Student: The target is a bacterial (2Fe-2S)-binding protein, or possibly one domain of it, with this sequence: MRTYTVEVEGFEPFAIDEGAKLALAIERAGIDISHRCGGNARCTTCRVAFLSKEPPMGAKEHDCLEEDGVLGEFRLSCQIRADRDMRVRVLMRASEQGWDPGVELEP

The starting design is a minibinder of 81 residues: GENFELTEEDEEIAEELWELYMRMDPRKAKDLLEEKGISYDKLGDMFAYYIKRRNPKIKMPLKELRRRRKRRVRRFFRRLQ

Predicted structure:
Amino acid sequence: MRTYTVEVEGFEPFAIDEGAKLALAIERAGIDISHRCGGNARCTTCRVAFLSKEPPMGAKEHDCLEEDGVLGEFRLSCQIRADRDMRVRVLMRASEQGWDPGVELEP
Amino acid sequence: GENFELTEEDEEIAEELWELYMRMDPRKAKDLLEEKGISYDKLGDMFAYYIKRRNPKIKMPLKELRRRRKRRVRRFFRRLQ
């Protein structure tokens, strides 16, 4: 099983298994990333900004961001499966927004 | 498009509702809809026009955007059950 390193700005780095959902790995590392729709690209609360080279964007993520008029402003961590080391900033932490993280993320 | 267009008041309300939608806050959004007497279908139209005006390069025809927004609005509020 191949692993990569994820660094969330302001937190200790952690390992992520290849193919694992980025949003879920961030949550399991103890970081309260929002995921109000449960990770189905139906909201944009799982926002991250990439501080390292961005992975490719899938069609589902692209269409969601384009349709909402925010394409290029951030990425949806629920739509990113680990294929490299990543350094990101979490843009909507549940505690900072005043809400619970949302529907349980699926692997 | 069709016979629907945003008034100045509707545009201000649409911006506020859009922020609540983007933050995924259906309870506050529903409270505002009820206060203003706005149906889910009207909200879907309001969002479609709002999105089209702020991002005119969207390729999707307005009729299709309206249909998709109405569907997404209903899904958004389903989580209050």
């Amino acid at each position: 099983m191949r692993t990569y390193t994820v660094e969330v700005e302001g937190f200790e780095p952690f390992a992520i298994d290849e193919g694992a959902k980025l949003a879920l790995a961030i949550e399991r590392a103890g970081i309260d990333i929002s995921h109000r729709c449960g990770g189905n690209a139906r909201c944009t609360t799982c926002r991250v900004a990439f501080l390292s080279k961005e992975p490719p964007m899938g069609a589902k993520e692209h269409d969601c961001l384009e349709e909402d008029g925010v394409l290029g402003e951030f990425r949806l961590s629920c739509q990113i499966r680990a294929d490299r080391d990543m350094r990101v900033r979490v843009l909507m932490r549940a505690s900072e927004q005043g809400w619970d993280p949302g529907v349980e993320l699926e692997p | 498009g069709e016979n629907f267009e945003l008034t100045e008041e509707d545009e201000e309300i649409a911006e506020e509702l859009w922020e609540l939608y983007m933050r995924m806050d259906p309870r506050k959004a529903k409270d505002l809809l009820e206060e203003k007497g706005i149906s889910y279908d009207k909200l879907g139209d309001m969002f479609a026009y709002y999105i089209k005006r702020r991002n005119p390069k969207i390729k999707m025809p307005l009729k299709e955007l309206r249909r998709r927004r109405k569907r997404r609005v209903r899904r958004f509020f389903r989580r209050l059950q």

Which part of the target are we looking at?

Tutor: The site includes an acidic helical stretch, E66, E67 and D68, followed by G69. It also takes in loop residues, among them R36, C37, R42, C43, T45, M92 and W99. All the structures and outcomes here are computed predictions, and none is a laboratory measurement.

Student: The first round tries R72V in the binder's fourth helix. What does that arginine touch, and what happens?

Tutor: The starting design has no reliable placement on the target, so no contacts can be assigned. R72V scores about level with it and is equally hard to place. The start remains the baseline, meaning the best design so far, on which each round builds.

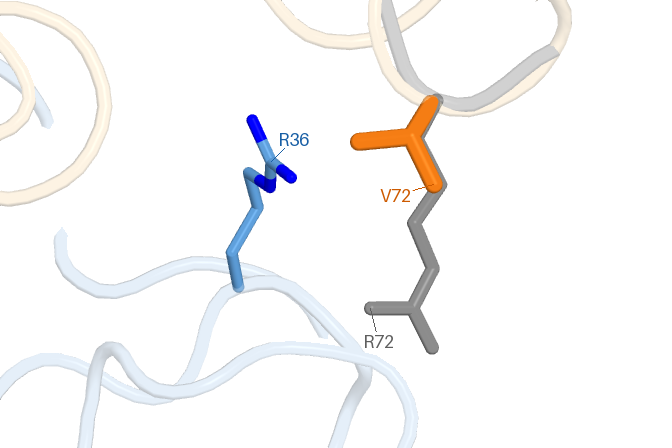
R72V near target R36, with the old binder laid onto the new pose, the old side chain in gray, the new one in orange and the target in blue. Only one of the repeated predictions is pictured each time, with dashes for its possible hydrogen bonds; the text goes by what most predictions agree on, which may be fewer bonds.

Student: What about R23E+L65I, in the first and fourth helices?

Tutor: The pair is predicted to weaken binding. One mutation reverses a charge and the other reshapes a hydrophobic side chain, but neither can be singled out, and the pose is still uncertain.

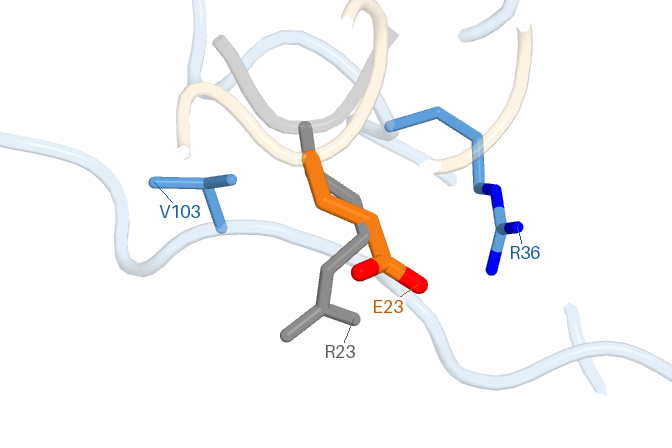
R23E with target R36 and V103, the old binder overlaid on the new pose.

Student: And R72Q, which keeps that position polar but removes its charge?

Tutor: It scores below the baseline. Valine also removes the charge and makes little difference, so charge alone seems not to explain this, and there is no dependable pose to consult.

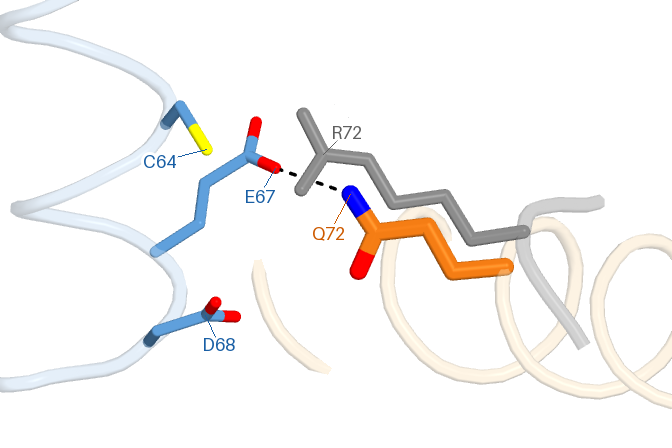
R72Q with target C64, E67 and D68.

Student: How does R79K fare, near the end of the fourth helix?

Tutor: Predicted binding is essentially unchanged. Lysine keeps the positive charge, the placement stays unresolved, and the mutation is not kept.

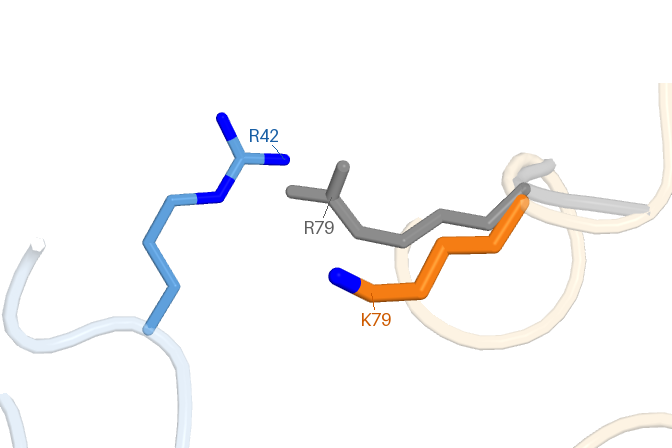
R79K with target R42, the old binder overlaid on the new pose.

Student: Next is N3E+R69M, in the opening loop and the fourth helix.

Tutor: Together they are predicted to impair binding. Both shift the binder's charge in the negative direction, which might suit an acidic site poorly, but without a settled pose that is a guess.

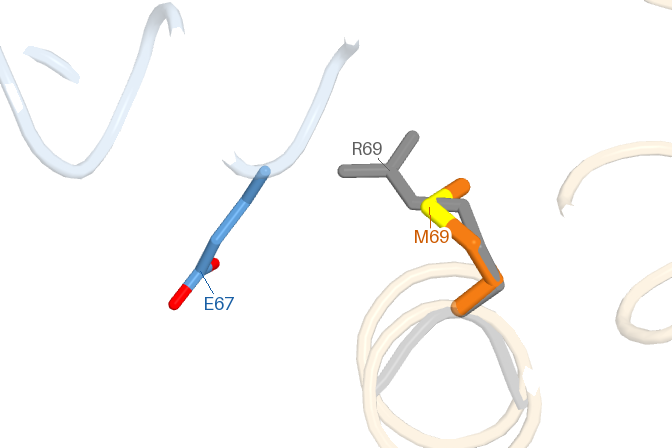
R69M with target E67, the old binder overlaid on the new pose.

Student: What does I58L do, in the loop between the third and fourth helices?

Tutor: It scores about the same as the baseline, which stays. Moving the side chain's branch point brings no clearer docking.

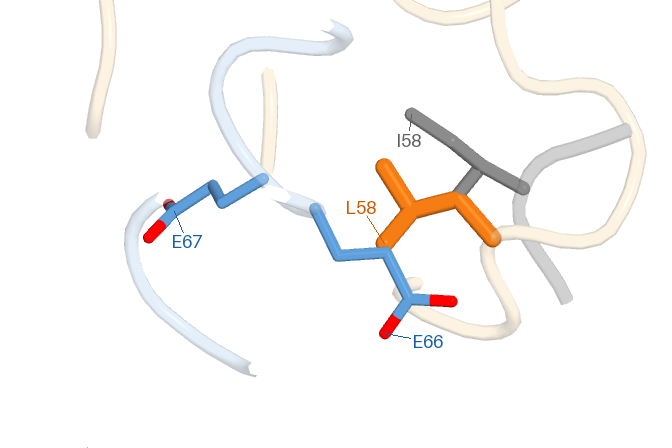
I58L with target E66 and E67.

Student: And W18K+R72H, in the first and fourth helices?

Tutor: This round scores below the baseline. The binder gives up a large aromatic ring and an arginine together, and no trustworthy contacts show which matters.

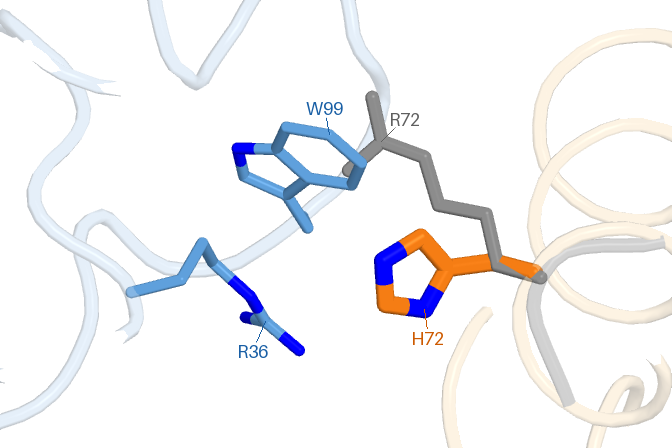
R72H with target R36 and W99, the old binder overlaid on the new pose.

Student: What about Y21K+R54N, in the first and third helices?

Tutor: Neither old residue has an assignable contact. The pair is predicted to strengthen binding greatly and becomes the new baseline. The binder now takes a well-defined position, with its K21 forming a salt bridge to target D68, while its N54 makes no lasting contact. A flexible, positive lysine reaching the acidic stretch plausibly anchors the pose, though this round alone cannot separate the mutations.

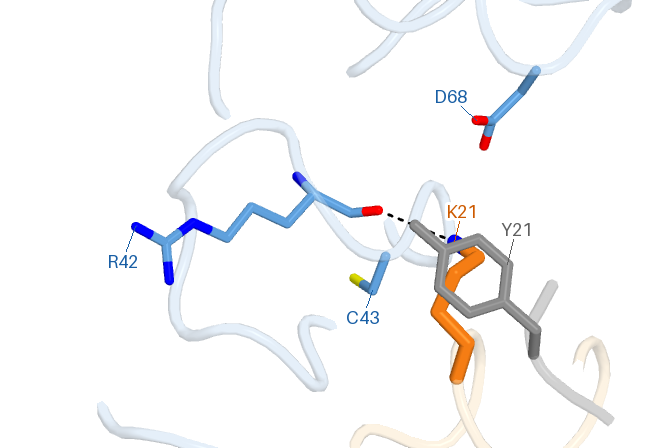
Y21K with target R42, C43 and D68.

Student: How does R72Q behave on this baseline?

Tutor: Here binder R72 forms a salt bridge with target E67. Replacing it is predicted to weaken binding sharply. Glutamine only grazes target D68, and although binder R69 now lies against E67 and pairs with its charge, that apparently does not compensate. In this pose, position 72 seems to need a long, positive side chain.

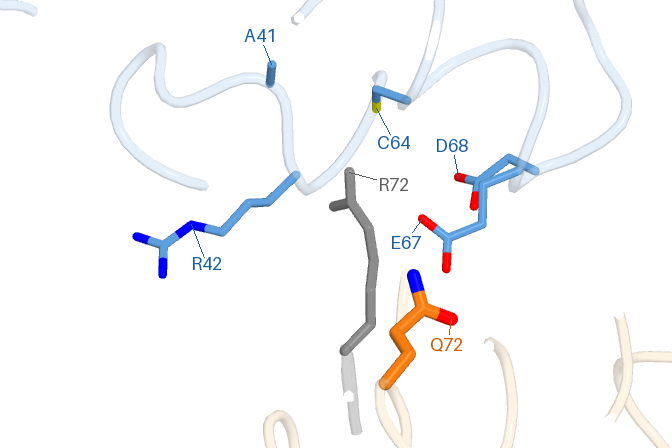
R72Q with target A41, R42, C64, E67 and D68.

Student: And I51L, in the third helix?

Tutor: Binder I51 rests against target D68. The mutation scores far below the baseline. Leucine still rests on D68, but binder M60 loses its contact with target E66, and binder I58 settles onto target G69. The different branching may displace the neighboring loop, although these modest shifts explain so large a drop only in part.

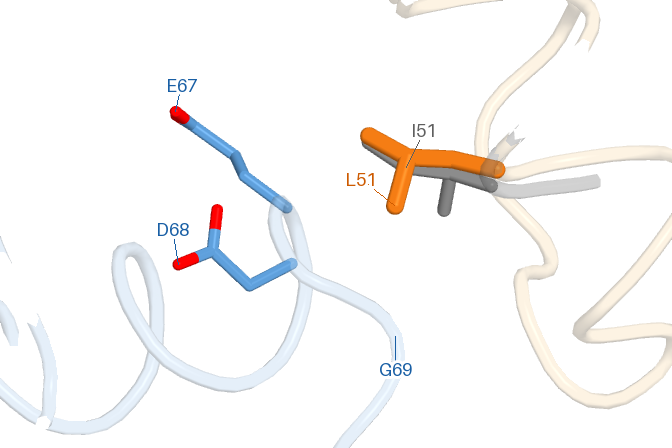
I51L with target E67, D68 and G69.

Student: What happens when it comes with a loop mutation, as I51L+N55K?

Tutor: In the baseline, binder I51 sits against target D68, and binder N55 against target G69. The combination is predicted to impair binding severely. K55 keeps the G69 contact, but L51 only brushes target E67 and D68.

The changes spread, too. Binder M22 leaves target M92 and gains a backbone hydrogen bond to target R47, binder R23 loses its backbone hydrogen bond to target R36, and binder M24 trades target C37 for W99. Binder I58 again meets G69. This suggests a shift across the interface, though I51L is already costly without N55K.

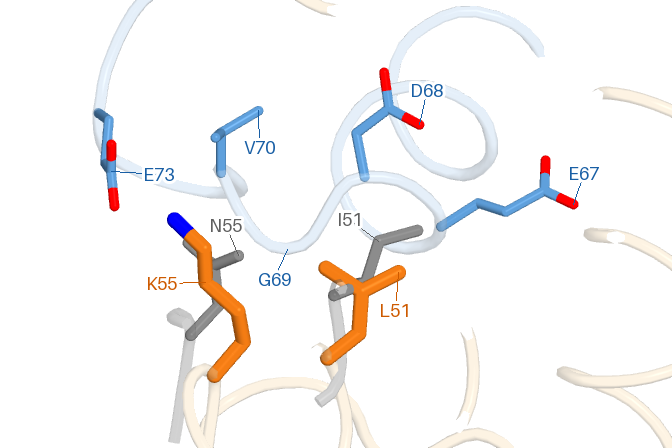
I51L+N55K with target E67, D68, G69, V70 and E73.

Student: Next is L65V+R72E, both in the fourth helix.

Tutor: Binder L65 lightly touches target E67, the salt-bridge partner of binder R72. This variant scores far below the baseline and can no longer be placed reliably. A glutamate facing the acidic stretch would probably be repelled, which fits the preceding R72Q result, but L65V may contribute as well.

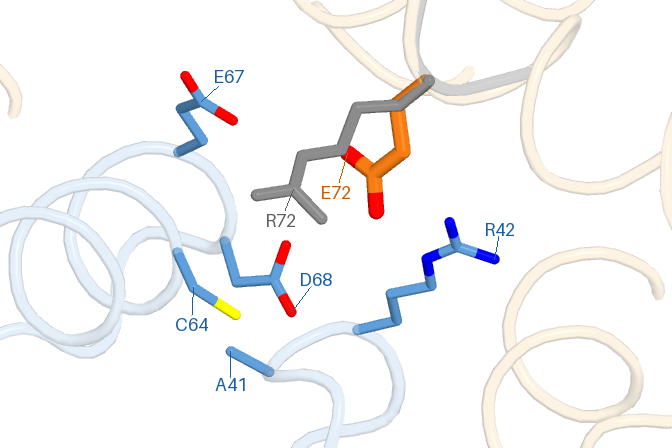
R72E with target A41, R42, C64, E67 and D68, the variant overlaid on the earlier design's pose.

Student: And R23K+I51A?

Tutor: Binder R23 makes a backbone hydrogen bond to target R36 and lies against target W99, while binder I51 contacts target D68. The pair is predicted to weaken binding greatly. K23 preserves the arginine's contacts, whereas A51 loses D68 and just skims target E67.

Elsewhere, binder I58 meets target G69, binder R68 forms a salt bridge with target D63, and binder R72 hydrogen-bonds to the backbone of target R42. New contacts can therefore accompany a poorer prediction. Lost bulk at position 51 is the likelier cause, though it is not isolated here.

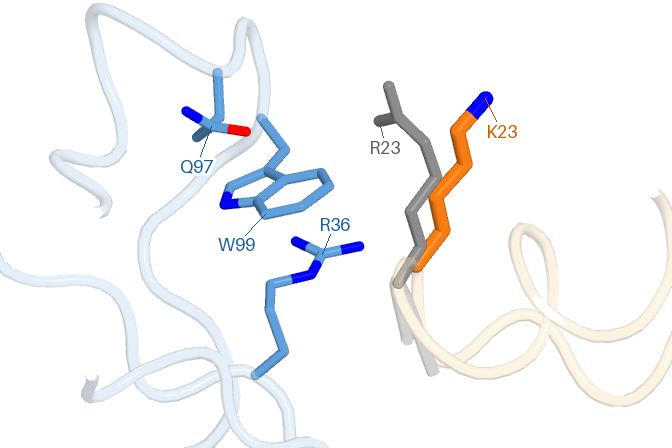
R23K with target R36, Q97 and W99.

Student: What does M22H do, in the first helix?

Tutor: Binder M22 nestles against target M92. Histidine there is predicted to impair binding. It hydrogen-bonds to the backbone of target C43 but gives up the M92 contact. Flexible, nonpolar packing seems worth more here than a polar bond, which must compete with water.

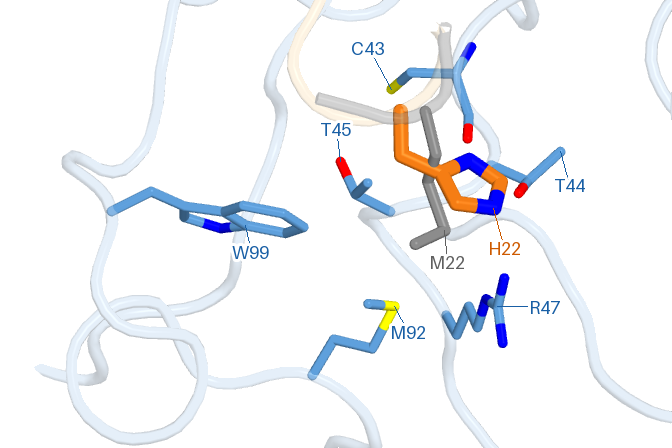
M22H with target C43, T44, T45, R47, M92 and W99.

Student: How about the next two positions, with R23E+M24G?

Tutor: Binder R23 engages target R36 and W99, and binder M24, in the following loop, fits against target R36, C37 and C43. The round scores far below the baseline, and the docking becomes uncertain. Glycine removes the packing side chain entirely, while glutamate is shorter than arginine and less suited to an aromatic face. Either could be responsible.

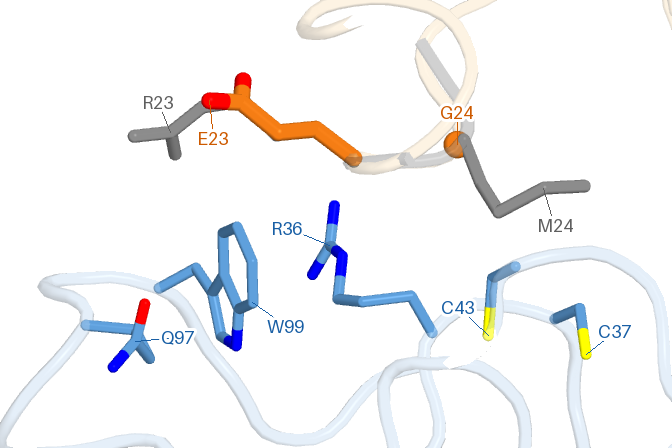
R23E+M24G with target R36, C37, C43, Q97 and W99, the variant overlaid on the earlier design's pose.

Student: And I58M, in the loop before the fourth helix?

Tutor: Binder I58 makes only glancing contact with target E66 and G69. The mutation is predicted to improve binding, and it joins the baseline. Methionine touches the same residues just as lightly, so the contacts do not explain the gain. An unbranched side chain might let the loop sit more comfortably.

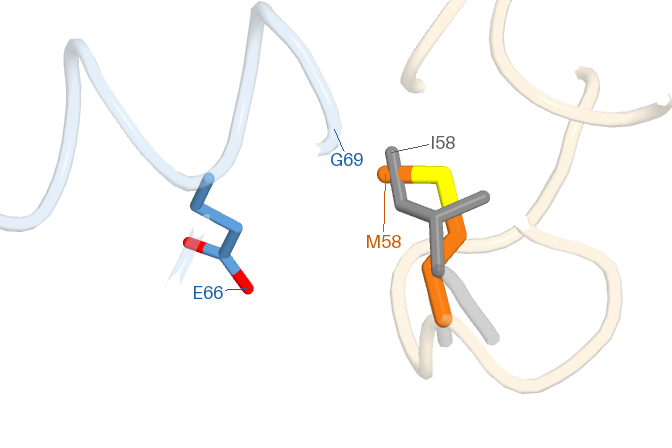
I58M with target E66 and G69.

Student: What about V73S+R75G, in the fourth helix?

Tutor: Binder V73 has no persistent target contact, and binder R75 lies near target R42, another positive charge. The pair scores below the baseline. Neither new residue holds a contact with the target. Any relief from repulsion may be outweighed by a less stable helix, since glycine favors helices poorly and serine removes hydrophobic bulk.

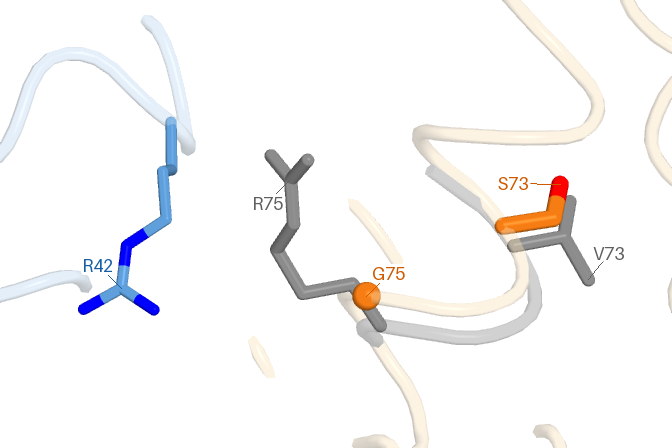
V73S+R75G with target R42.

Student: And N54R, which restores the original residue in the third helix?

Tutor: Binder N54 has no stable partner on the target. Predicted binding hardly changes, so the baseline keeps asparagine. Arginine finds no partner either. Because undoing R54N matters so little, Y21K probably accounts for the earlier large gain.

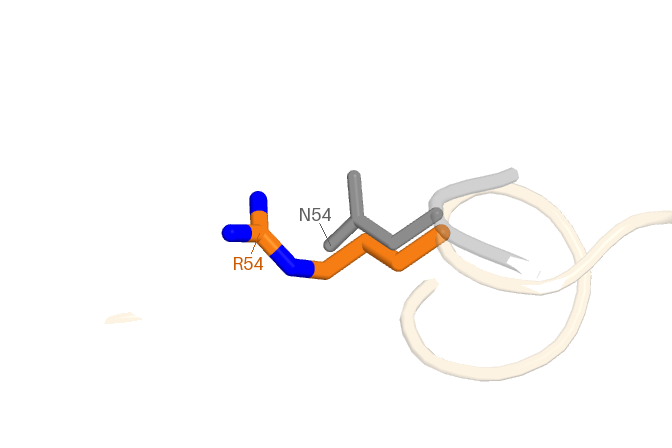
N54R, with no target residue close enough to be drawn.

Student: Which design comes out best overall?

Tutor: The one carrying Y21K+R54N+I58M. It scores far above the start and has a confidently modelled interface. Its sequence is: GENFELTEEDEEIAEELWELKMRMDPRKAKDLLEEKGISYDKLGDMFAYYIKRNNPKMKMPLKELRRRRKRRVRRFFRRLQ

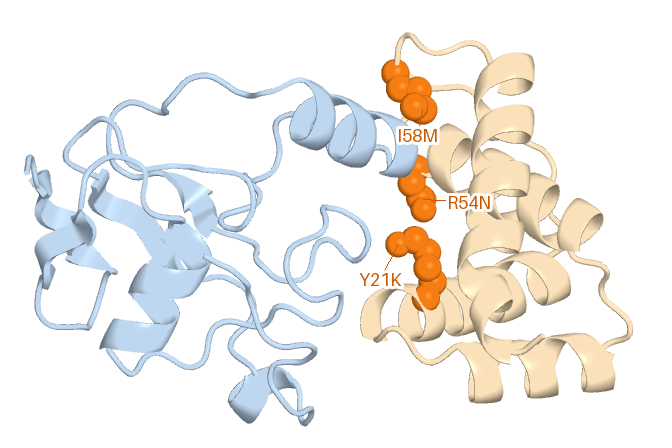
The whole final complex, with the target in pale blue, the binder in pale orange and the side chains that differ from the start as orange spheres.

Student: So what does this target want from a binder?

Tutor: The predictions favor long, positive side chains facing its acidic stretch. In the final model, binder K21 forms a salt bridge with target D68 and hydrogen-bonds to the backbone of target R42. Binder R68 and R72 pair with target E67, while binder R69 pairs with D68 and hydrogen-bonds to the E67 backbone.

Close packing surrounds those charges. Binder W18 and I51 lie against target D68, binder L65 against target E67, and binder M60 against target E66, while binder N55 hydrogen-bonds to the backbone of target G69. Of these, only position 51 is changed on its own, and there isoleucine is strongly favored over leucine. Nearby, methionine is favored at binder position 58, for reasons that remain unclear.

Against the target's loops, the predictions favor long, flexible side chains: binder M22 on target T45 and M92, binder R23 on target R36 and W99, and binder M24 on target R36, C37 and C43.

On the binder, they argue against removing or reversing the charge at 72 in this pose, reshaping or shrinking 51, and putting histidine at 22. Glutamate at 23 and glycine at 24 or 75 also look unfavorable, though that evidence comes only from paired mutations.